A tryptophan near the N terminus marked one end of the site studied on the target, a four-helix bundle protein from a Gemmatimonadota bacterium. The site was largely helical and mixed nonpolar side chains with acidic and basic ones. The binder was a 115-residue nanobody (VHH), numbered here sequentially rather than by an antibody scheme. All structures and binding effects were computed, not measured, and may be mistaken.

Target sequence: MGDFKGLRAWQEAKSLVVSSHRAIAKLPSHERFRLGDQWRRAAESVALNIAEGASRSGPRQFRRYLDFALGSLHELEAILELVGALEYLPEQELRELRLRRANCARMVYGLFRKMSSSPAASSSHHTRPGSRRGPR

Starting nanobody: QVQLQESGGGLVQPGGSLRLSCAASGSTFRIFSMGWYRQPPGKQREWVATIFFDGDPFYADSVKGRFAISRDNAKNTVYLQMNDLKPEDTAVYYCNADNRNVRSWGQGTQVTVSS

Computed backbone of the complex, before any changes:
């Protein structure tokens, strides 16, 4: 697992996991097993998918897991909007979480694009069955 | 698919200690987030602790400082060391392995803290 730790995308994803765990601890107790569980899983999924993708052979497989990570980042964006609408966190902490999520999404998407332009990836311009999973 | 088997539960007096183990079988143990949840009598299952695949632990406030989660990737095993046990720690404890694509639960092991 040491090879994924050098990826900036993973480092940002891990930082997002740590920040998320701290913030989840501040949610009302009735949310810790509801919205908090969804949040924890979404944040952890980002880092786990980057690490799993990095362990696979070739850019096509790595790109598949990066797409899963982007999906989790989209879910996390929605969760943070709900957290904001429900006023569960101080505004400053919520702004920092949104920024950290956005930075992570930018790095994961950049890495996803890089894996799409490699020689192995370009030979599969027709995407896998089930079409693309858009980052958002 | 990850299959999980818990052990180490039992009856213990307040202030006592137990160590729970969760053995994982299947591929890719090292890339899962592993954790412990518990279900107290008559209550909803609640999160206790998580150990990220890189070894970084996280705890619910109710157990922080008393419980320690660890993992041994060579043995595909996660541990929960439970110290200074209190009656409110009485629950069925479940091991969990989570990757966004795969989520697995163990069968549970009973922990009872009673004099």
């Amino acid at each position: 697992m040491g090879d994924f730790k050098g990826l900036r995308a993973w480092q940002e994803a891990k930082s997002l996991v740590v920040s998320s765990h701290r913030a989840i601890a501040k949610l009302p107790s009735h949310e810790r097993f509801r919205l908090g569980d969804q949040w924890r899983r979404a944040a952890e999924s980002v880092a786990l998918n980057i690490a799993e993708g990095a362990s696979r052979s070739g850019p096509r497989q790595f790109r598949r897991y990066l797409d899963f990570a982007l999906g989790s980042l989209h879910e996390l964006e929605a969760i943070l909007e709900l957290v904001g609408a429900l006023e569960y966190l101080p505004e400053q902490e919520l702004r920092e979480l949104r920024l950290r999520r956005a930075n992570c999404a930018r790095m994961v998407y950049g890495l996803f694009r890089k894996m799409s332009s490699s020689p192995a990836a370009s030979s599969s311009h027709h995407t896998r069955p089930g079409s693309r999973r858009g980052p958002r | 698919q990850v299959q999980l088997q818990e052990s180490g539960g039992g009856l213990v007096q307040p202030g006592g200690s137990l160590r729970l183990s969760c053995a994982a079988s299947g591929s890719t143990f090292r890339i899962f987030s592993m954790g412990w949840y518990r279900q107290p009598p008559g209550k909803q299952r609640e999160w206790v602790a998580t150990i990220f695949f890189d070894g970084d632990p996280f705890y619910a406030d109710s157990v922080k400082g008393r419980f320690a989660i660890s993992r041994d990737n060579a043995k595909n095993t996660v541990y929960l060391q439970m110290n200074d046990l209190k009656p409110e720690d009485t629950a069925v404890y479940y091991c969990n392995a989570d990757n966004r694509n795969v989520r697995s639960w163990g069968q549970g092991t009973q922990v009872t803290v009673s004099s």

In the starting model, F52, F53 and F58 of the binder's CDR2 covered a surface that included target F4, W10, V17, V18, H21 and L48, while binder D54 and D56 paired with target K14. CDR3 added salt bridges, and framework residues lay against target H21, F33 and R40. Each mutant was built from, and compared with, the best design so far, termed the reference. All mutations were in the binder.

When R30→L + D98→P was modelled, it came out far behind the reference and was discarded. Binder R30 had lacked a stable partner, whereas D98 in CDR3 had formed a salt bridge with target R41. The mutant could not be placed reliably on the target, so its contacts were unknown. Proline removes the charge and restricts the backbone, either of which may have hurt the loop.

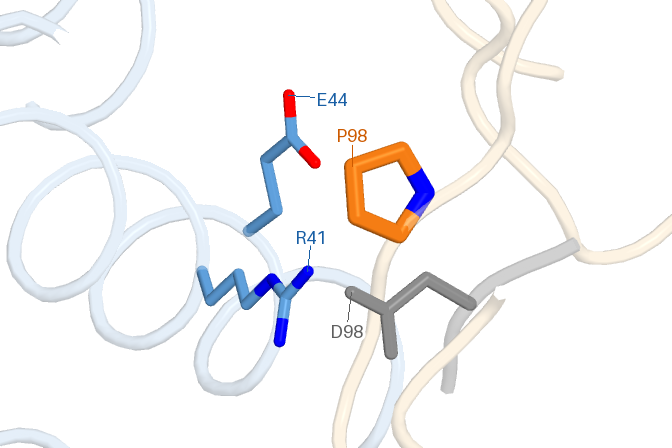
D98→P beside target R41 and E44, with the old side chain in gray, the new one in orange and target residues in blue. Throughout, dashed lines are the polar contacts of just the one model drawn; the discussion ignores those that don't recur across predictions.

In the S33→Q + D54→H + D98→P mutant, predicted recognition of the target was far poorer than in the reference, which was kept. The replaced residues had supplied a hydrogen bond to target E44 and salt bridges to target K14 and R41, respectively. No dependable binding mode emerged. The proline was shared with the previous mutant and so was a plausible cause, but it was never examined alone.

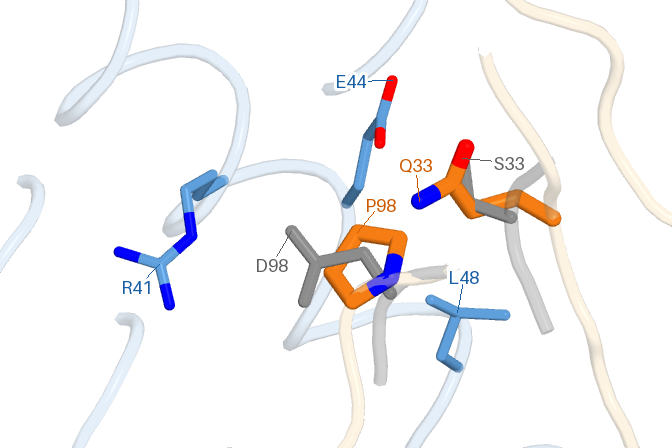
S33→Q and D98→P, laid onto the reference pose, with target R41, E44 and L48.

The F32→L + F53→W + F58→M mutant seemed, by prediction, to bind much less strongly than the reference and was set aside. Binder F32 had only grazed target L48, but F53 had rested on target F4, W10, L48 and A51, and binder F58 on target V17, V18 and H21. The mutant's placement was too uncertain to interpret. A bulkier indole or the loss of a flat ring may have spoiled the fit.

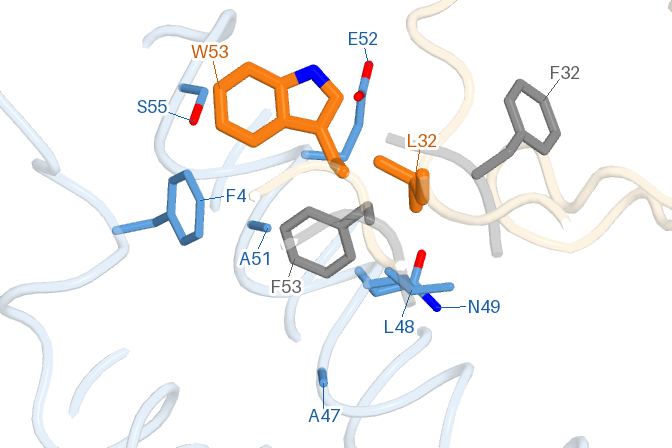
F53→W and F32→L among target F4, A47, L48, N49, A51, E52 and S55.

The computed grip of the F52→Y + D98→V mutant loosened greatly, leaving the reference unchanged. Binder F52 had sat among target K14, E44, A47 and L48, where an added hydroxyl might have been hard to accommodate. Valine at position 98 could not reproduce the salt bridge to target R41. Without a trustworthy model of the complex, the two explanations could not be separated.

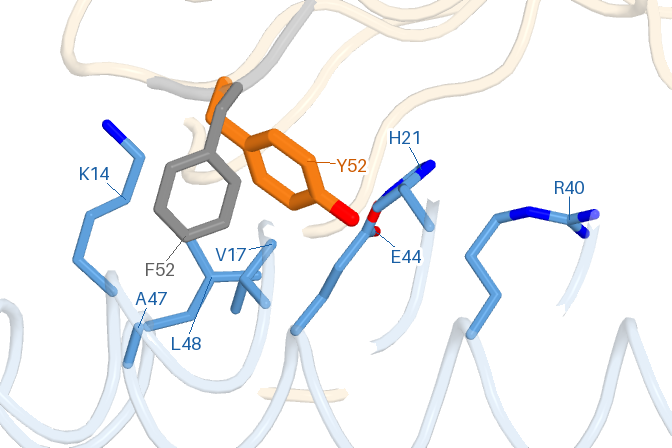
F52→Y, laid onto the reference pose, with target K14, V17, H21, R40, E44, A47 and L48.

Modelling suggested that, upon S33→L + F53→V, the binder gained considerable affinity, and this mutant became the reference. In CDR1, L33 packed against target E44, to which serine had hydrogen-bonded. In CDR2, V53 kept only a glancing contact with target F4. The whole nanobody shifted: its F32, Q44 and F52 settled onto target L48, S29 and V17, respectively, while its F52 left target E44 and A47 and its Y37 lost a hydrogen bond to target D37. The gain may have come from this reseating, and neither mutation could be credited alone.

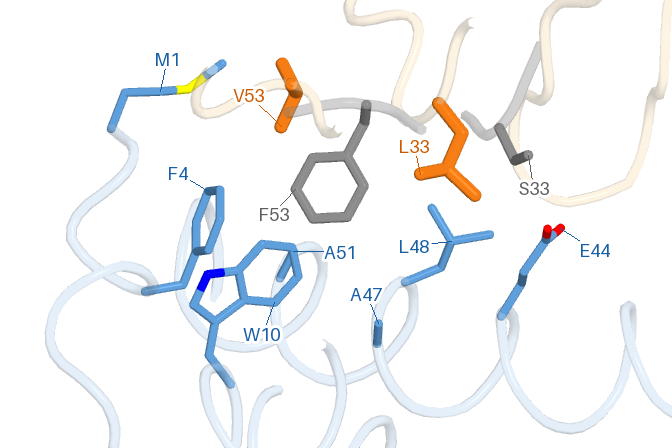
F53→V and S33→L with target F4, W10, E44, A47, L48 and A51.

If tested, F58→Y + R103→D was expected to fall far behind the reference, and it was not retained. Binder Y58 still touched target V18 but lost the contact that phenylalanine had made with target H21. In CDR3, R103 had paired with target D37 while lying against the like-charged R40. Aspartate reversed this, pairing with target R40 but sitting close to D37, so one repulsion was apparently traded for another.

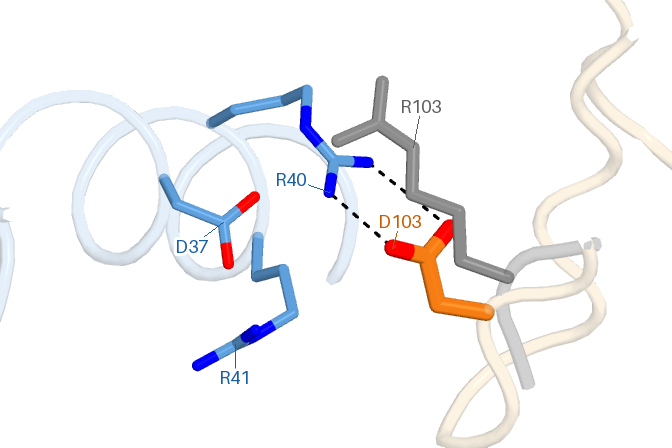
R103→D facing target D37, R40 and R41.

In the R103→Y mutant, modelled recognition was about equal to that of the reference, which stayed in place. Tyrosine gave up the salt bridge to target D37, but hydrogen-bonded to target R40 and leaned on R41. These contacts and the relief of repulsion probably offset the loss, suggesting that a positive charge was dispensable here.

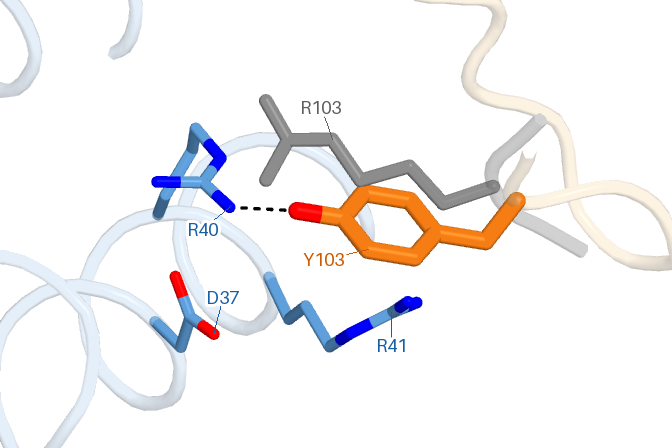
R103→Y facing target D37, R40 and R41.

The D98→R mutant appeared in the model to bind more strongly than the reference, and it was adopted. Since the shift in pose, binder D98 had been near target E44, acid against acid, and no longer paired with R41. Arginine formed a salt bridge with target E44, hydrogen-bonded to S45 and the R41 backbone, and lay against L48. Contacts elsewhere also adjusted, but replacing a repulsion with a long, complementary side chain was the likeliest source of the gain.

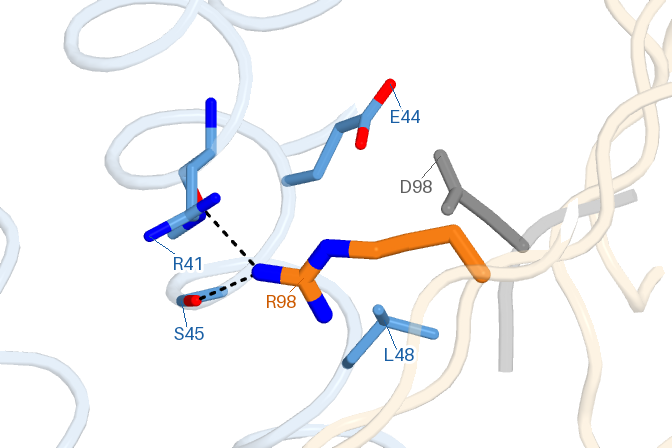
D98→R with target R41, E44, S45 and L48.

With D56→E + F58→L, predicted binding went down sharply, and the mutant was dropped. Binder E56 preserved the salt bridge to target K14 and added packing against it. Binder L58, however, reached only target V18, where phenylalanine had spanned V17, V18 and H21. Binder F52 also lost its contact with target V18. Reduced coverage of this patch seemed the more probable cause.

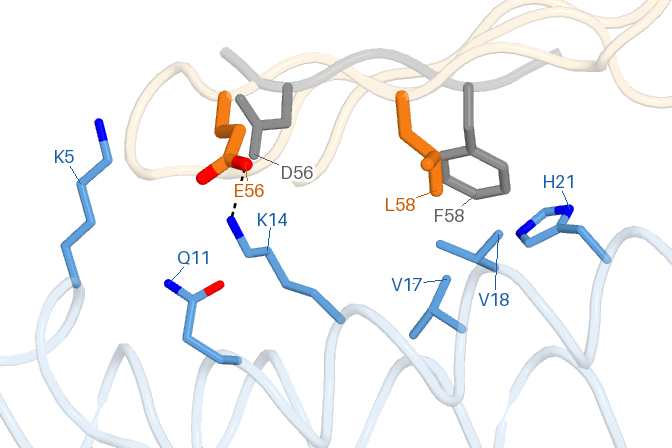
F58→L and D56→E with target K5, Q11, K14, V17, V18 and H21.

When F52→M + D56→I + R98→K was modelled, it finished far behind the reference and was rejected. Binder M52 kept target K14 and V17 but exchanged V18 for W10. Binder I56 touched target K14 without balancing its charge. Binder K98 still paired with target E44, yet lacked arginine's hydrogen bonds and L48 contact and came close to the positive target R40. Any of these changes could have contributed.

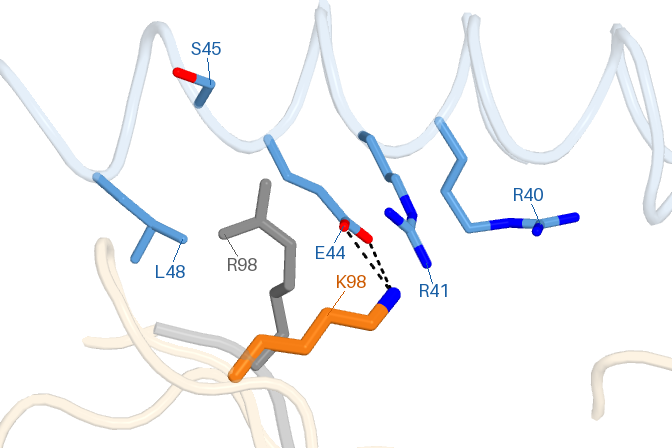
R98→K with target R40, R41, E44, S45 and L48.

In the D54→M + F58→V mutant, computed recognition was far poorer, and the reference stood. Binder D54 had been well connected, lying against target K5, hydrogen-bonding to W10 and pairing with K14. Methionine is ill suited to those polar roles, and valine was probably too short to span the target's V17, V18 and H21 as phenylalanine had. No reliable structure was available to confirm either idea.

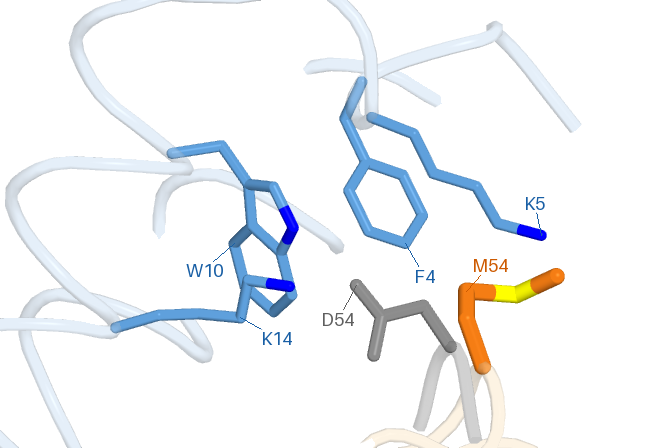
D54→M, laid onto the reference pose, with target F4, K5, W10 and K14.

The V53→F + Y59→W + V102→G mutant was predicted to bind more strongly than the reference and replaced it. The restored binder F53 touched target F4, whereas valine had by then touched both F4 and W10. Binder residue 59 only brushed target R22 in either form, and residue 102 had no persistent contact, so local contacts did not explain the gain. Elsewhere, binder R30 acquired a salt bridge to target E52 and a hydrogen bond to S55, perhaps through an indirect adjustment of the loops.

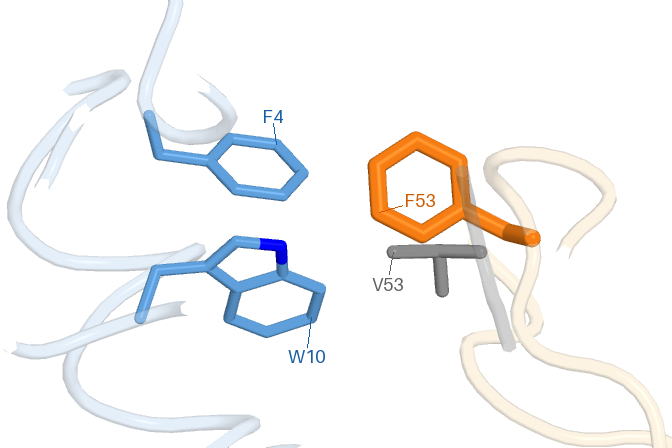
V53→F beside target F4 and W10.

The modelled grip of the R98→L + N99→D mutant neither tightened nor loosened appreciably, so the reference was kept. Binder L98 packed against target E44 without the salt bridge or the contacts with S45 and L48, and binder residue 99 remained at the fringe of target L48. Binder R30 lost both of its polar links. A positive charge at position 98 thus seemed unnecessary, at least alongside D99, and nonpolar packing may have compensated.

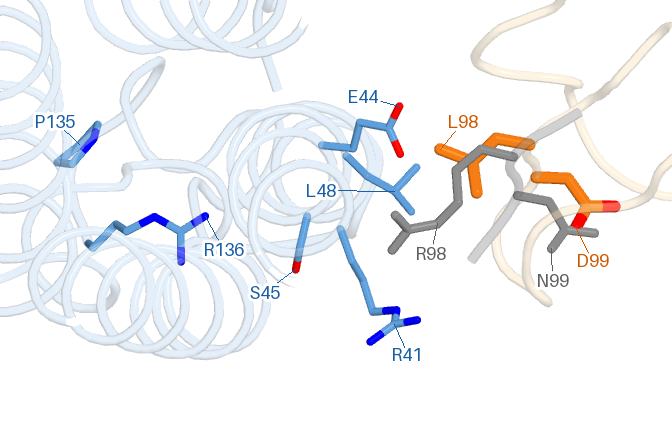
R98→L and N99→D with target R41, E44, S45, L48, P135 and R136.

Modelling suggested that, upon F58→Q + R98→N, the binder lost much of its affinity, and neither mutation was carried forward. Binder Q58 retained target V18 and hydrogen-bonded to R22, but no longer lay against H21. Binder N98 offered a hydrogen bond to target E44 in place of arginine's broader network. The new polar contacts apparently did not make up for those surrendered.

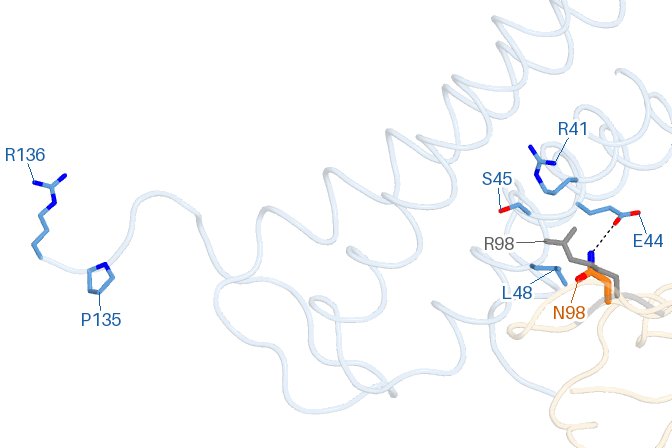
R98→N with target R41, E44, S45, L48, P135 and R136.

With R30→S + F53→V + R98→Q, predicted binding went down, and the reference remained. Binder S30 no longer reached target E52 or S55, while binder V53 maintained the contact with target F4. Binder Q98 scarcely met target E44 and had lost the links to S45 and L48. New contacts from binder D54 to target W10 and K14 evidently did not offset these losses.

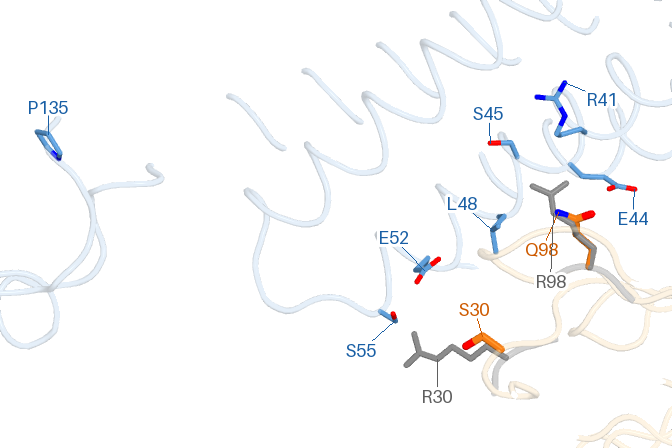
R98→Q and R30→S with target R41, E44, S45, L48, E52, S55 and P135.

If tested, R30→Q was expected to come out roughly level with the reference, and it was not adopted. Glutamine only skimmed target E52, forfeiting both that salt bridge and the hydrogen bond to target S55. These links therefore seemed to contribute little, which pointed to binder position 98 or 53 as the likelier source of the preceding decline.

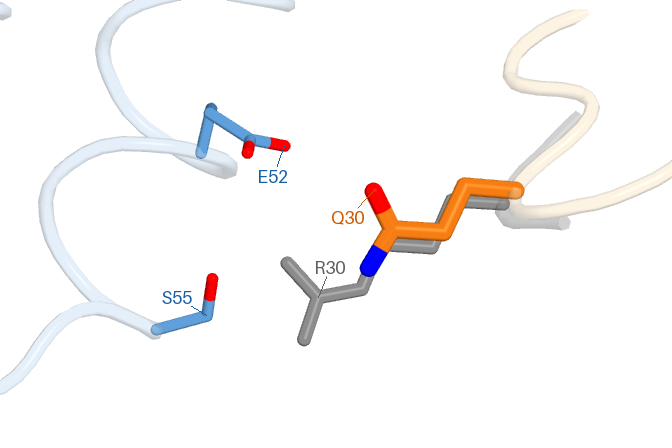
R30→Q beside target E52 and S55.

The best design overall carried S33→L + Y59→W + D98→R + V102→G, with position 53 returned to phenylalanine. It was predicted to bind far better than the starting nanobody, and its interface was modelled with confidence.

Final nanobody: QVQLQESGGGLVQPGGSLRLSCAASGSTFRIFLMGWYRQPPGKQREWVATIFFDGDPFWADSVKGRFAISRDNAKNTVYLQMNDLKPEDTAVYYCNARNRNGRSWGQGTQVTVSS

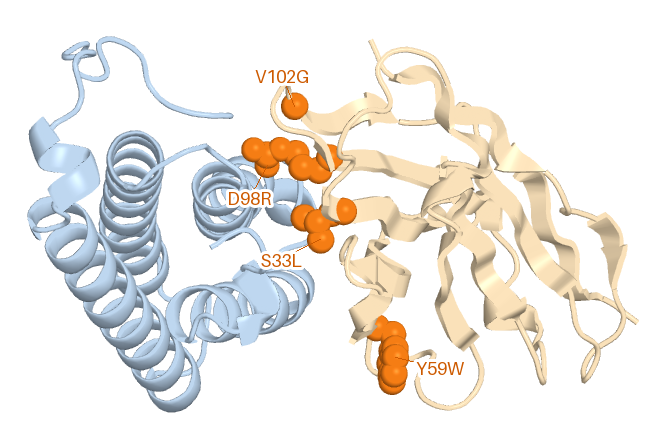
The final complex, with the target in pale blue, the binder in pale orange and side chains that differ from the start as orange spheres.

Taken together, the predictions favored a binder with phenylalanines at positions 52 and 58, covering target K14, V17, V18 and H21, and acidic residues at 54 and 56, paired with target K14. Every mutant lacking binder F58 fared far worse, although none of these four positions was varied alone. Opposite target E44, the predictions favored leucine at binder position 33, introduced together with a change at 53, and arginine at 98, the only gain traced to a single mutation. Leucine at 98 was tolerated alongside D99. Binder framework residues completed the interface, with Y37, R45 and W105 on target F33, and W47 on target H21 and R22. The salt bridges of binder R30 and R103 appeared optional. The features to avoid, by these predictions, were an acid facing target E44 and, less certainly, proline or a neutral amide at binder position 98, removal of the acids beside target K14, and any replacement of binder F58.